Substitutions in an antibody Fv against 8-oxo-dGTP diphosphatase

A lysine on a loop of the target, 8-oxo-dGTP diphosphatase from Candidatus Paracaedibacteraceae, formed salt bridges with both the heavy and light chains of the starting antibody. All structures here were computed, and each change in binding reflects how a prediction rated the variant's interface, with nothing measured.

Target sequence: MKHLTVVALALENDGGEILIVQRPETTYYPFYWEFPGGKIEPNETPEQALCREIFEEIDLIINVGDLTPLRFATHLYPHAHVTILLFSCKKWTGEIKLKEGQPGYQWVKANKIKDLKMPEGNYKILDVFC

Starting Fv: VH: QVQLQESGPGLVAPSQSLSITCTVSGFSLTLYTVNWVRQPPGKGLEWLGMIFPSGKTGYNSALKSRLSISKDNSKSQVFLKMNSLHTDDTARYYCAREFRIAIKYWGQGTTVTVSS VL: DIVLTQSPASLSASVGETVTITCRASGNIGNDLAWYQQKQGKSPQLLVYYADELADGVPSRFSGSGSGTQYSLKINSLQPDDFGSYYCQHEDYMTATFGGGTKLEIK

Predicted complex (target, then binder):
């Protein structure tokens, strides 16, 4: 059984909308919506990993000091047991560029995220947006 | 509130093409997949196909050669086209929006009769 | 392609009875199964998704269960409003399919 710890970002704009991105066709759960993020590399803090993943995936620059831990959840997928560490942030620099084959992104009101097609474990962290 | 409404031709001759328009409101076609489902009189539901937020499509393999689904995000419209109609294509045609991995919001459907 | 086989094709029961409708998948579909109710002349309505999660507004006398290849919809204490047709449905990433349906008639 593979165990993964991943970091995820609830990036919030001035309108109170949260950024969600579509997963690439070549991944597990292709085209599903998700919070952007990824795995923690050796010798990284979770916050450092998140800032690195956000730059790599969507080309935004985020400071570690602007991240707020929100929630974690666990979920057993057929391919891995995943722990998700969710952070929030309201500050960034740069413009979104999808750099890893994601078909699209959207800014979505928090109360609409629960209806979207997401990997099942992502629903477990949504109650923080109530 | 989420609404979908189908508009179709009613009566169509065999061998011709069917075009149905689904007009949606209360949600964005850039966030949700829309499905097409039909139901022949007195029979069960048959899934026809879907169009993703990205514009990618999936189709029922038995009907794939005759189906085309497209959309216009700015007009909030989804289009179903079916070629080479037979009388067996007589059905009520629905468009419906996804909710997570299921289909929750359905139009009223529009009846299409394929007859000479 | 996954094929869903529902049984029974039709069923008669009295108000107050408990009934169970089954859906068998031709291959393992995990919890990716939904149940729908369709009353005559109306559009389908979602009852259950993820095999056992009730949709909002659905009475608690409905319940879904199952995993792998075998699934059930149970209706406790049938009400007159429960008669109609019931369908199971599975979605893959790019395709979906419905079961053949079960017609529930109230005696």
């Amino acid at each position: 059984m593979k165990h993964l710890t991943v970091v995820a970002l609830a990036l919030e704009n001035d309108g109170g909308e949260i950024l969600i991105v579509q997963r690439p066709e070549t991944t597990y759960y292709p085209f599903y919506w998700e919070f952007p993020g990824g795995k923690i590399e050796p010798n990284e803090t979770p916050e450092q990993a998140l800032c690195r993943e956000i730059f790599e995936e969507i080309d935004l620059i985020i400071n570690v000091g602007d991240l707020t831990p929100l929630r974690f959840a666990t979920h057993l997928y057929p391919h891995a047991h995943v722990t998700i560490l969710l952070f929030s942030c309201k500050k960034w620099t740069g413009e979104i560029k999808l750099k890893e084959g994601q078909p699209g992104y959207q800014w979505v009101k928090a109360n609409k995220i629960k209806d979207l097609k997401m990997p099942e474990g992502n629903y477990k962290i949504l109650d923080v947006f109530c | 509130q989420v609404q979908l409404q189908e508009s179709g031709p009613g009566l169509v001759a065999p061998s011709q093409s069917l075009s149905i328009t689904c007009t949606v409101s209360g949600f964005s076609l850039t966030l949700y997949t829309v499905n097409w489902v039909r139901q022949p009189p007195g029979k069960g539901l048959e899934w026809l196909g879907m169009i993703f937020p990205s514009g990618k499509t999936g189709y029922n393999s038995a009907l794939k050669s005759r189906l085309s689904i497209s959309k216009d995000n700015s007009k909030s419209q989804v289009f179903l086209k079916m070629n080479s109609l037979h009388t067996d294509d007589t059905a009520r045609y629905y468009c419906a929006r996804e909710f997570r991995i299921a289909i929750k919001y359905w139009g009223q459907g529009t009846t299409v009769t394929v007859s000479s | 392609d996954i094929v869903l086989t529902q049984s029974p094709a039709s069923l008669s029961a009295s108000v107050g009875e408990t009934v169970t409708i089954t859906c068998r998948a031709s291959g393992n579909i995990g919890n990716d199964l939904a149940w729908y109710q369709q009353k005559q002349g109306k559009s389908p309505q979602l009852l259950v998704y993820y095999a056992d999660e009730l949709a909002d507004g659905v009475p608690s006398r409905f319940s879904g269960s199952g995993s792998g290849t075998q699934y059930s919809l149970k209706i406790n204490s049938l009400q007159p409003d429960d008669f109609g047709s019931y369908y199971c449905q599975h979605e893959d990433y790019m395709t979906a399919t419905f079961g053949g349906g079960t017609k529930l008639e109230i005696k």

Residues were numbered sequentially along each chain, without an antibody numbering scheme. Each round began from the best design so far, called the reference, which was initially the starting Fv.

Round 1 combined heavy Pro53Phe, heavy Arg100Tyr and light Tyr93Phe. The proline had rested on target Trp33, and the tyrosine on target Tyr29, Pro30 and Tyr32. The arginine had hydrogen-bonded to the backbone of target Lys114 and Asp115 while lying against Asp115 and Tyr123. The variant's predicted affinity for the target decreased sharply. No reliable pose emerged, so the loss could not be traced to any one substitution.

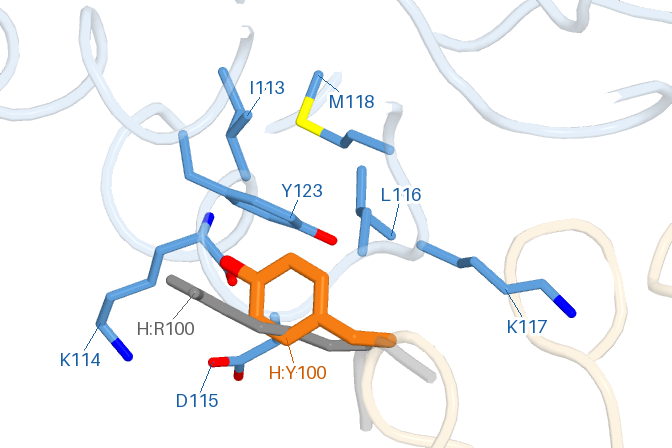
Heavy Arg100Tyr is overlaid on the reference pose, with the old side chain gray, the new one orange, and target residues including Lys114, Asp115 and Tyr123 blue. Dashes in these pictures mark polar contacts in a single prediction; the text counts only contacts that most of the models share.

Round 2 paired heavy Arg100Leu, at the same CDR-H3 position, with light Tyr50Ile in CDR-L2. The tyrosine had contacted target Glu120 and, like the arginine, target Tyr123. The pair was expected to weaken binding greatly. The antibody could not be placed with confidence, perhaps because shorter aliphatic side chains covered target Tyr123 poorly.

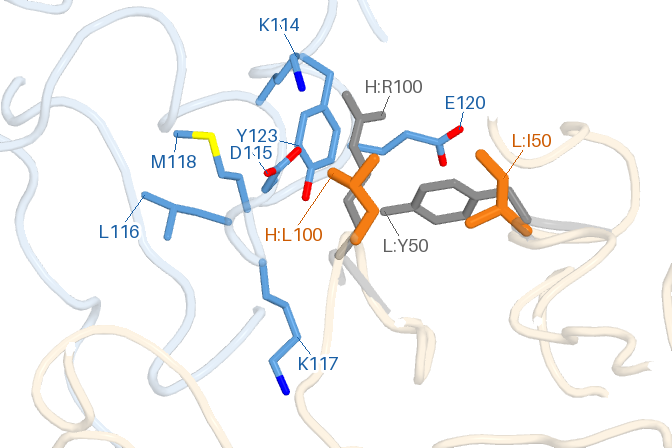
Heavy Arg100Leu and light Tyr50Ile are overlaid on the reference pose near target Asp115, Glu120 and Tyr123.

Round 3 introduced heavy Phe52Leu in CDR-H2 and heavy Ile101Thr in CDR-H3. The phenylalanine had leaned on target Phe31, and the isoleucine on target Lys117, the lysine shared by both chains. In the prediction, this variant looked like a worse binder than the reference. It adopted a different pose, with heavy Leu52 against target Lys117 and heavy Thr101 against target Pro30 and Tyr32. The larger hydrophobic side chains may have helped hold the original orientation.

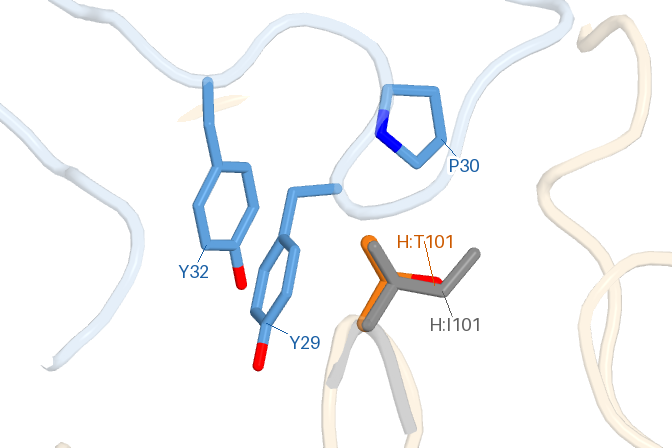
Heavy Ile101Thr appears near target Tyr29, Pro30 and Tyr32, with the reference laid onto the variant's pose.

Round 4 made heavy Thr30Ile, Arg97Tyr and Phe99Arg. The threonine had hydrogen-bonded to target Gln106, while the phenylalanine had covered target Asp115, which heavy Arg97 only grazed. The variant's computed affinity fell steeply, and its placement was uncertain. Isoleucine cannot form a side-chain hydrogen bond, which may have contributed, as may the loss of the ring at heavy position 99.

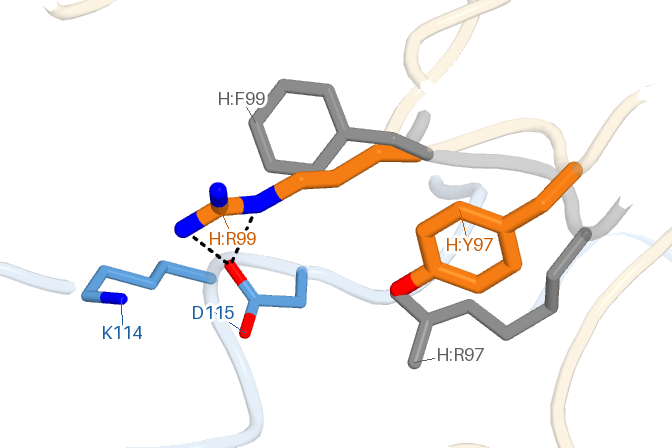
Heavy Phe99Arg and Arg97Tyr are shown with target Lys114 and Asp115.

Round 5 tried heavy Phe99Tyr and Arg100Trp, replacing neighbours that had both touched target Asp115. These substitutions were expected to weaken binding severely. There was no dependable complex to inspect, but a rigid indole may have been unable to follow the arginine's path to the backbone of target Lys114.

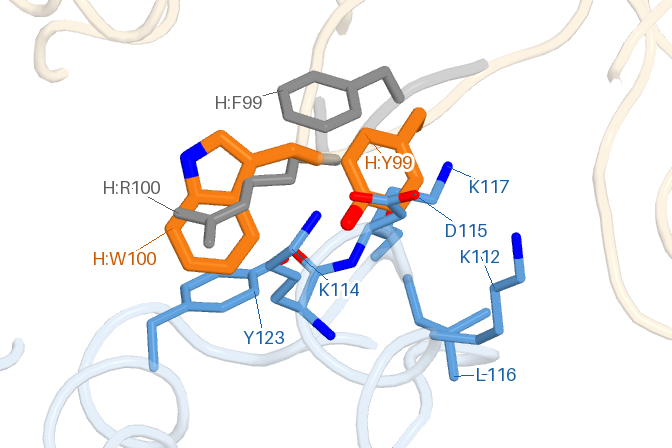
Heavy Arg100Trp and Phe99Tyr are overlaid on the reference pose beside target Lys114, Asp115 and Tyr123.

Round 6 joined heavy Tyr32Lys in CDR-H1 with light Tyr93Phe in CDR-L3. The heavy tyrosine had lain against target Asp115 and Leu116, and the light one against the aromatic patch around target Pro30. As modelled, the variant looked like a far worse binder than the reference, and its pose was unresolved. Lysine might have complemented the aspartate, but it lacks the flat face that probably suited this spot.

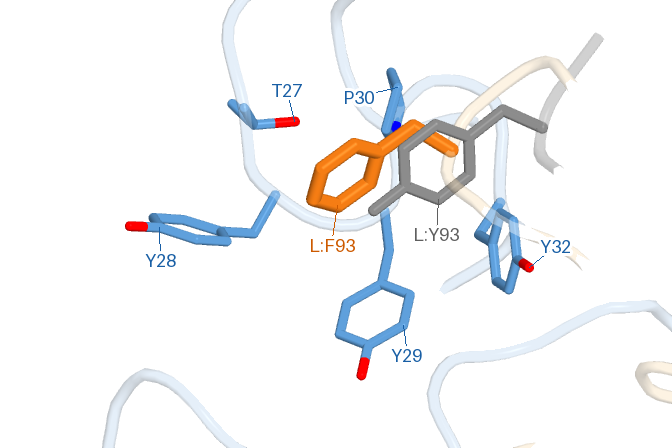
Light Tyr93Phe is shown with target Tyr28, Tyr29, Pro30 and Tyr32.

Round 7 combined heavy Leu31Glu with heavy Arg100Leu, again replacing the arginine beside target Asp115. Heavy Leu31 had nestled among target Trp33, Gln106, Val108 and Leu116, with a backbone hydrogen bond to Trp33. Predicted affinity decreased greatly, and no trustworthy pose was found. Burying a carboxylate in a largely nonpolar pocket is usually costly, although losing the arginine may also have mattered.

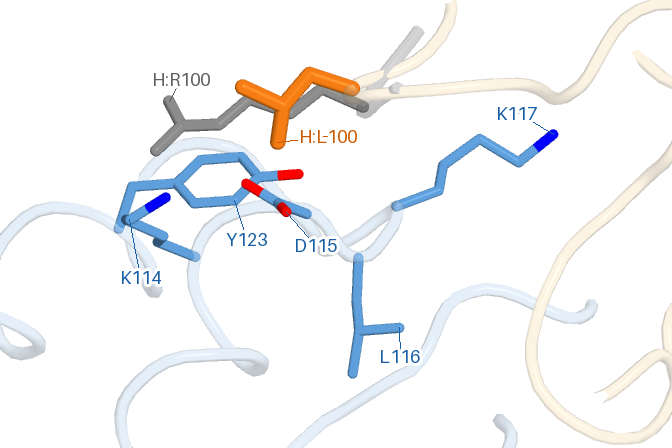
Heavy Arg100Leu is overlaid on the reference pose near target Lys114, Asp115 and Tyr123.

Round 8 tested heavy Leu31Arg and Tyr32Trp. The leucine had filled the pocket beside target Trp33, and both old residues had touched target Leu116. The pair was expected to weaken binding markedly. The new contacts could not be established, but added bulk and a buried charge were plausible causes.

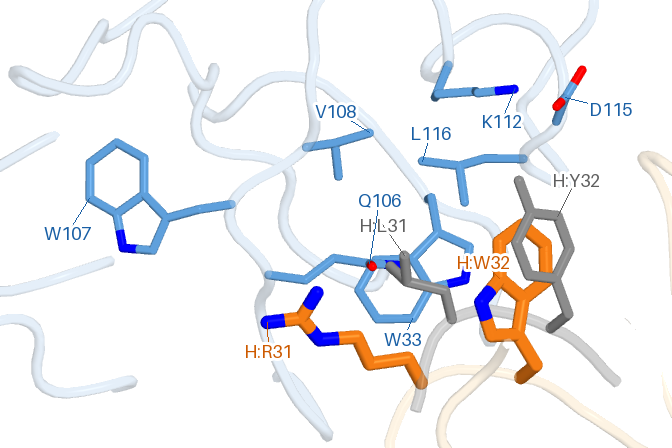
Heavy Leu31Arg and Tyr32Trp are shown with target Trp33, Val108, Asp115 and Leu116.

Round 9 made heavy Phe99Val, heavy Arg100Tyr and light Tyr93Ala. The old heavy residues had met target Asp115, and the light tyrosine had covered the patch around target Pro30. The computed variant looked like a much poorer binder than the reference and had no well-defined placement. Valine and alanine probably removed packing surface from separate parts of the site, on top of any cost of replacing the arginine.

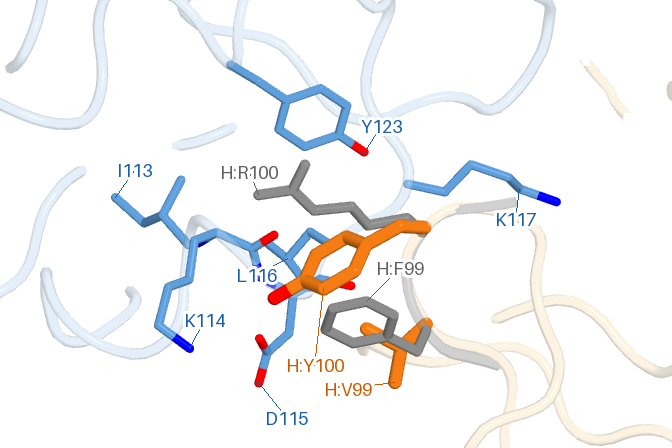
Heavy Arg100Tyr and Phe99Val are overlaid on the reference pose beside target Lys114, Asp115 and Tyr123.

Round 10 paired heavy Thr30Lys with heavy Ser54Tyr. The threonine had bonded to target Gln106, and the serine had only brushed target Gln22 and Pro103. The variant's modelled affinity dropped far below that of the reference. Without a credible pose, a lost hydrogen bond or crowding by the new ring remained conjectures. The starting Fv was still the reference.

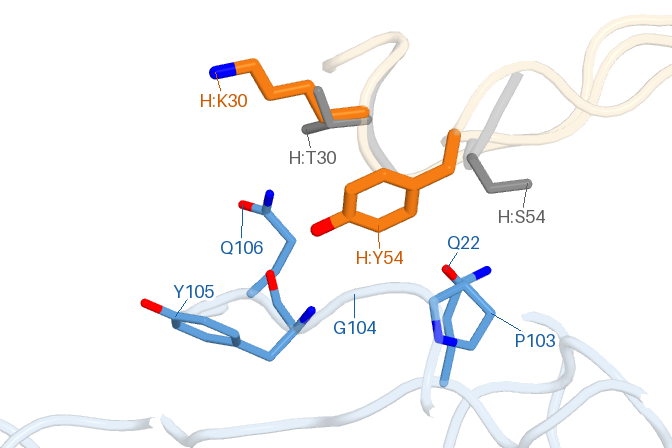
Heavy Ser54Tyr and Thr30Lys are overlaid on the reference pose near target Gln22, Pro103 and Gln106.

Round 11 introduced heavy Tyr32Phe and Thr33Asp. The tyrosine had rested on target Asp115 and Leu116, while the threonine had scarcely reached target Lys117. The pair was expected to improve binding, and the variant became the reference. Heavy Phe32 preserved the ring's contacts, and heavy Asp33 formed a salt bridge with target Lys117. That lysine lost its salt bridge and packing with heavy Glu98, along with its contact with heavy Ile101. The aspartate may have been a better-placed partner for the charge, but its effect was not separated from removal of the tyrosine hydroxyl.

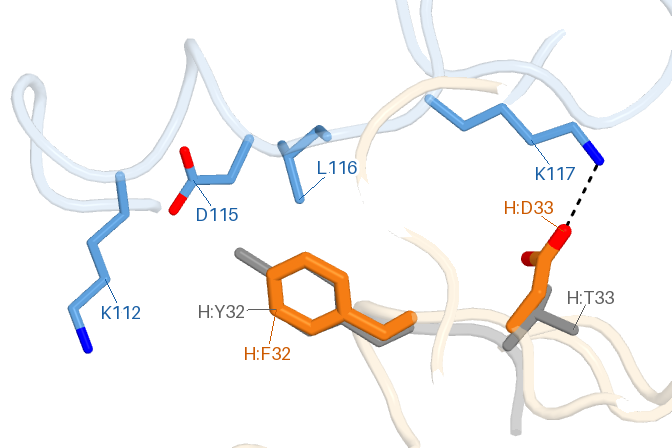
Heavy Tyr32Phe and Thr33Asp are shown with target Asp115, Leu116 and Lys117.

Round 12 made light Gly30Asp, Asp32Glu and Tyr93Arg. Neither CDR-L1 residue had held a steady target contact, and in this reference the tyrosine touched target Pro30 and Tyr32. In the prediction, the variant looked like a better binder than the reference, and all three substitutions were carried forward. Light Asp30 reached target Pro78, and light Glu32 skimmed target Tyr29. Light Arg93 lay against target Tyr28 and Pro30, hydrogen-bonding to Tyr28, including its backbone. Elsewhere, heavy Ile101 gained contact with target Tyr32 and Lys117, while light Asn31 lost its hydrogen bond to target Glu120. Arginine can both lie along rings and donate hydrogen bonds, which may have helped, though the gain belonged to the set.

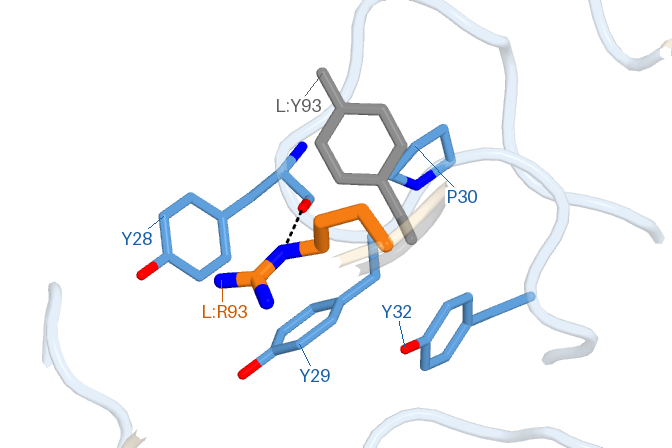
Light Tyr93Arg is shown with target Tyr28, Tyr29, Pro30 and Tyr32.

Round 13 tried heavy Ser54Asn and Thr57Ala in CDR-H2. The serine by now sat against target Pro103, and the threonine had no persistent target contact. The variant's predicted affinity increased, making it the new reference. Heavy Asn54 touched target Phe31 as well as Pro103, while heavy Ala57 still made no steady contact. The asparagine's modest extra reach was a likely contributor, although an indirect effect of the alanine remained possible.

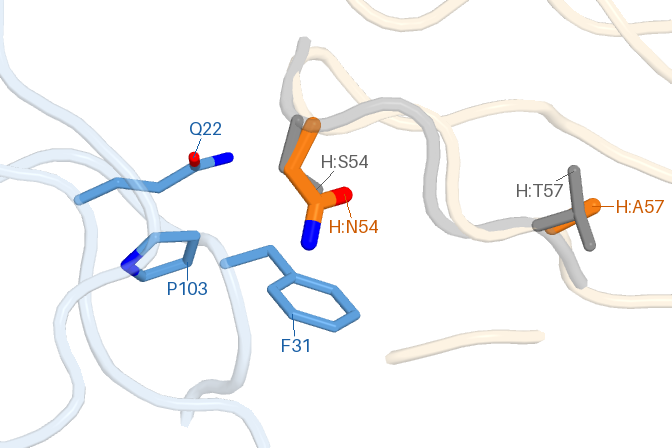
Heavy Ser54Asn and Thr57Ala are shown with target Gln22, Phe31 and Pro103.

Round 14 combined heavy Phe32Trp and Phe52His. The first ring had contacted target Asp115 and Leu116, and the second target Phe31. The pair was expected to weaken binding greatly and was not kept. Both new rings retained those partners, while heavy Arg100 gained packing against target Asp115 and light Arg93 against target Tyr32. The contacts did not explain the loss.

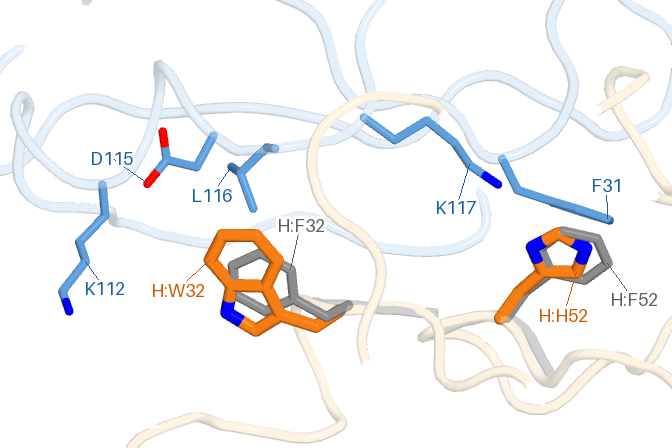
Heavy Phe32Trp and Phe52His are shown with target Phe31, Asp115 and Leu116.

The best design came from round 13 and carried heavy Tyr32Phe, Thr33Asp, Ser54Asn and Thr57Ala with light Gly30Asp, Asp32Glu and Tyr93Arg. Its interface was modelled with confidence, and it was predicted to bind far better than the starting Fv.

Final Fv: VH: QVQLQESGPGLVAPSQSLSITCTVSGFSLTLFDVNWVRQPPGKGLEWLGMIFPNGKAGYNSALKSRLSISKDNSKSQVFLKMNSLHTDDTARYYCAREFRIAIKYWGQGTTVTVSS VL: DIVLTQSPASLSASVGETVTITCRASGNIDNELAWYQQKQGKSPQLLVYYADELADGVPSRFSGSGSGTQYSLKINSLQPDDFGSYYCQHEDRMTATFGGGTKLEIK

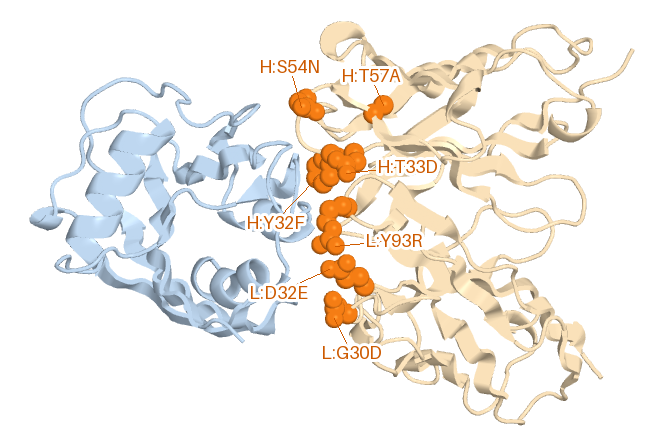
The whole final complex is shown with the target pale blue, the binder pale orange and the side chains that differ from the start as orange spheres.

Because no substitution was tested alone, the preferences at individual positions remained inferences. The predictions favored acidic partners for target Lys117, supplied by heavy Asp33 and light Glu91. They also favored a nonpolar heavy Leu31 in the pocket by target Trp33, a hydrogen-bonding heavy Thr30 at target Gln106, and phenyl rings at heavy positions 32 and 52 against target Leu116 and Phe31, respectively. Heavy Arg100 held the backbone of target Lys114 and Asp115, with heavy Phe99, heavy Ile101 and light Tyr50 packing nearby. Around the target's aromatic patch, the favored combinations included a compact, polar heavy Asn54 and a long light Arg93, which in the final model lay along target Tyr28, Tyr29 and Pro30 without its earlier hydrogen bonds. The predictions disfavored combinations that replaced heavy Arg100 or Phe52, put charge at heavy position 31, placed lysine or tryptophan at heavy position 32, or added aromatic bulk at heavy positions 53 or 54.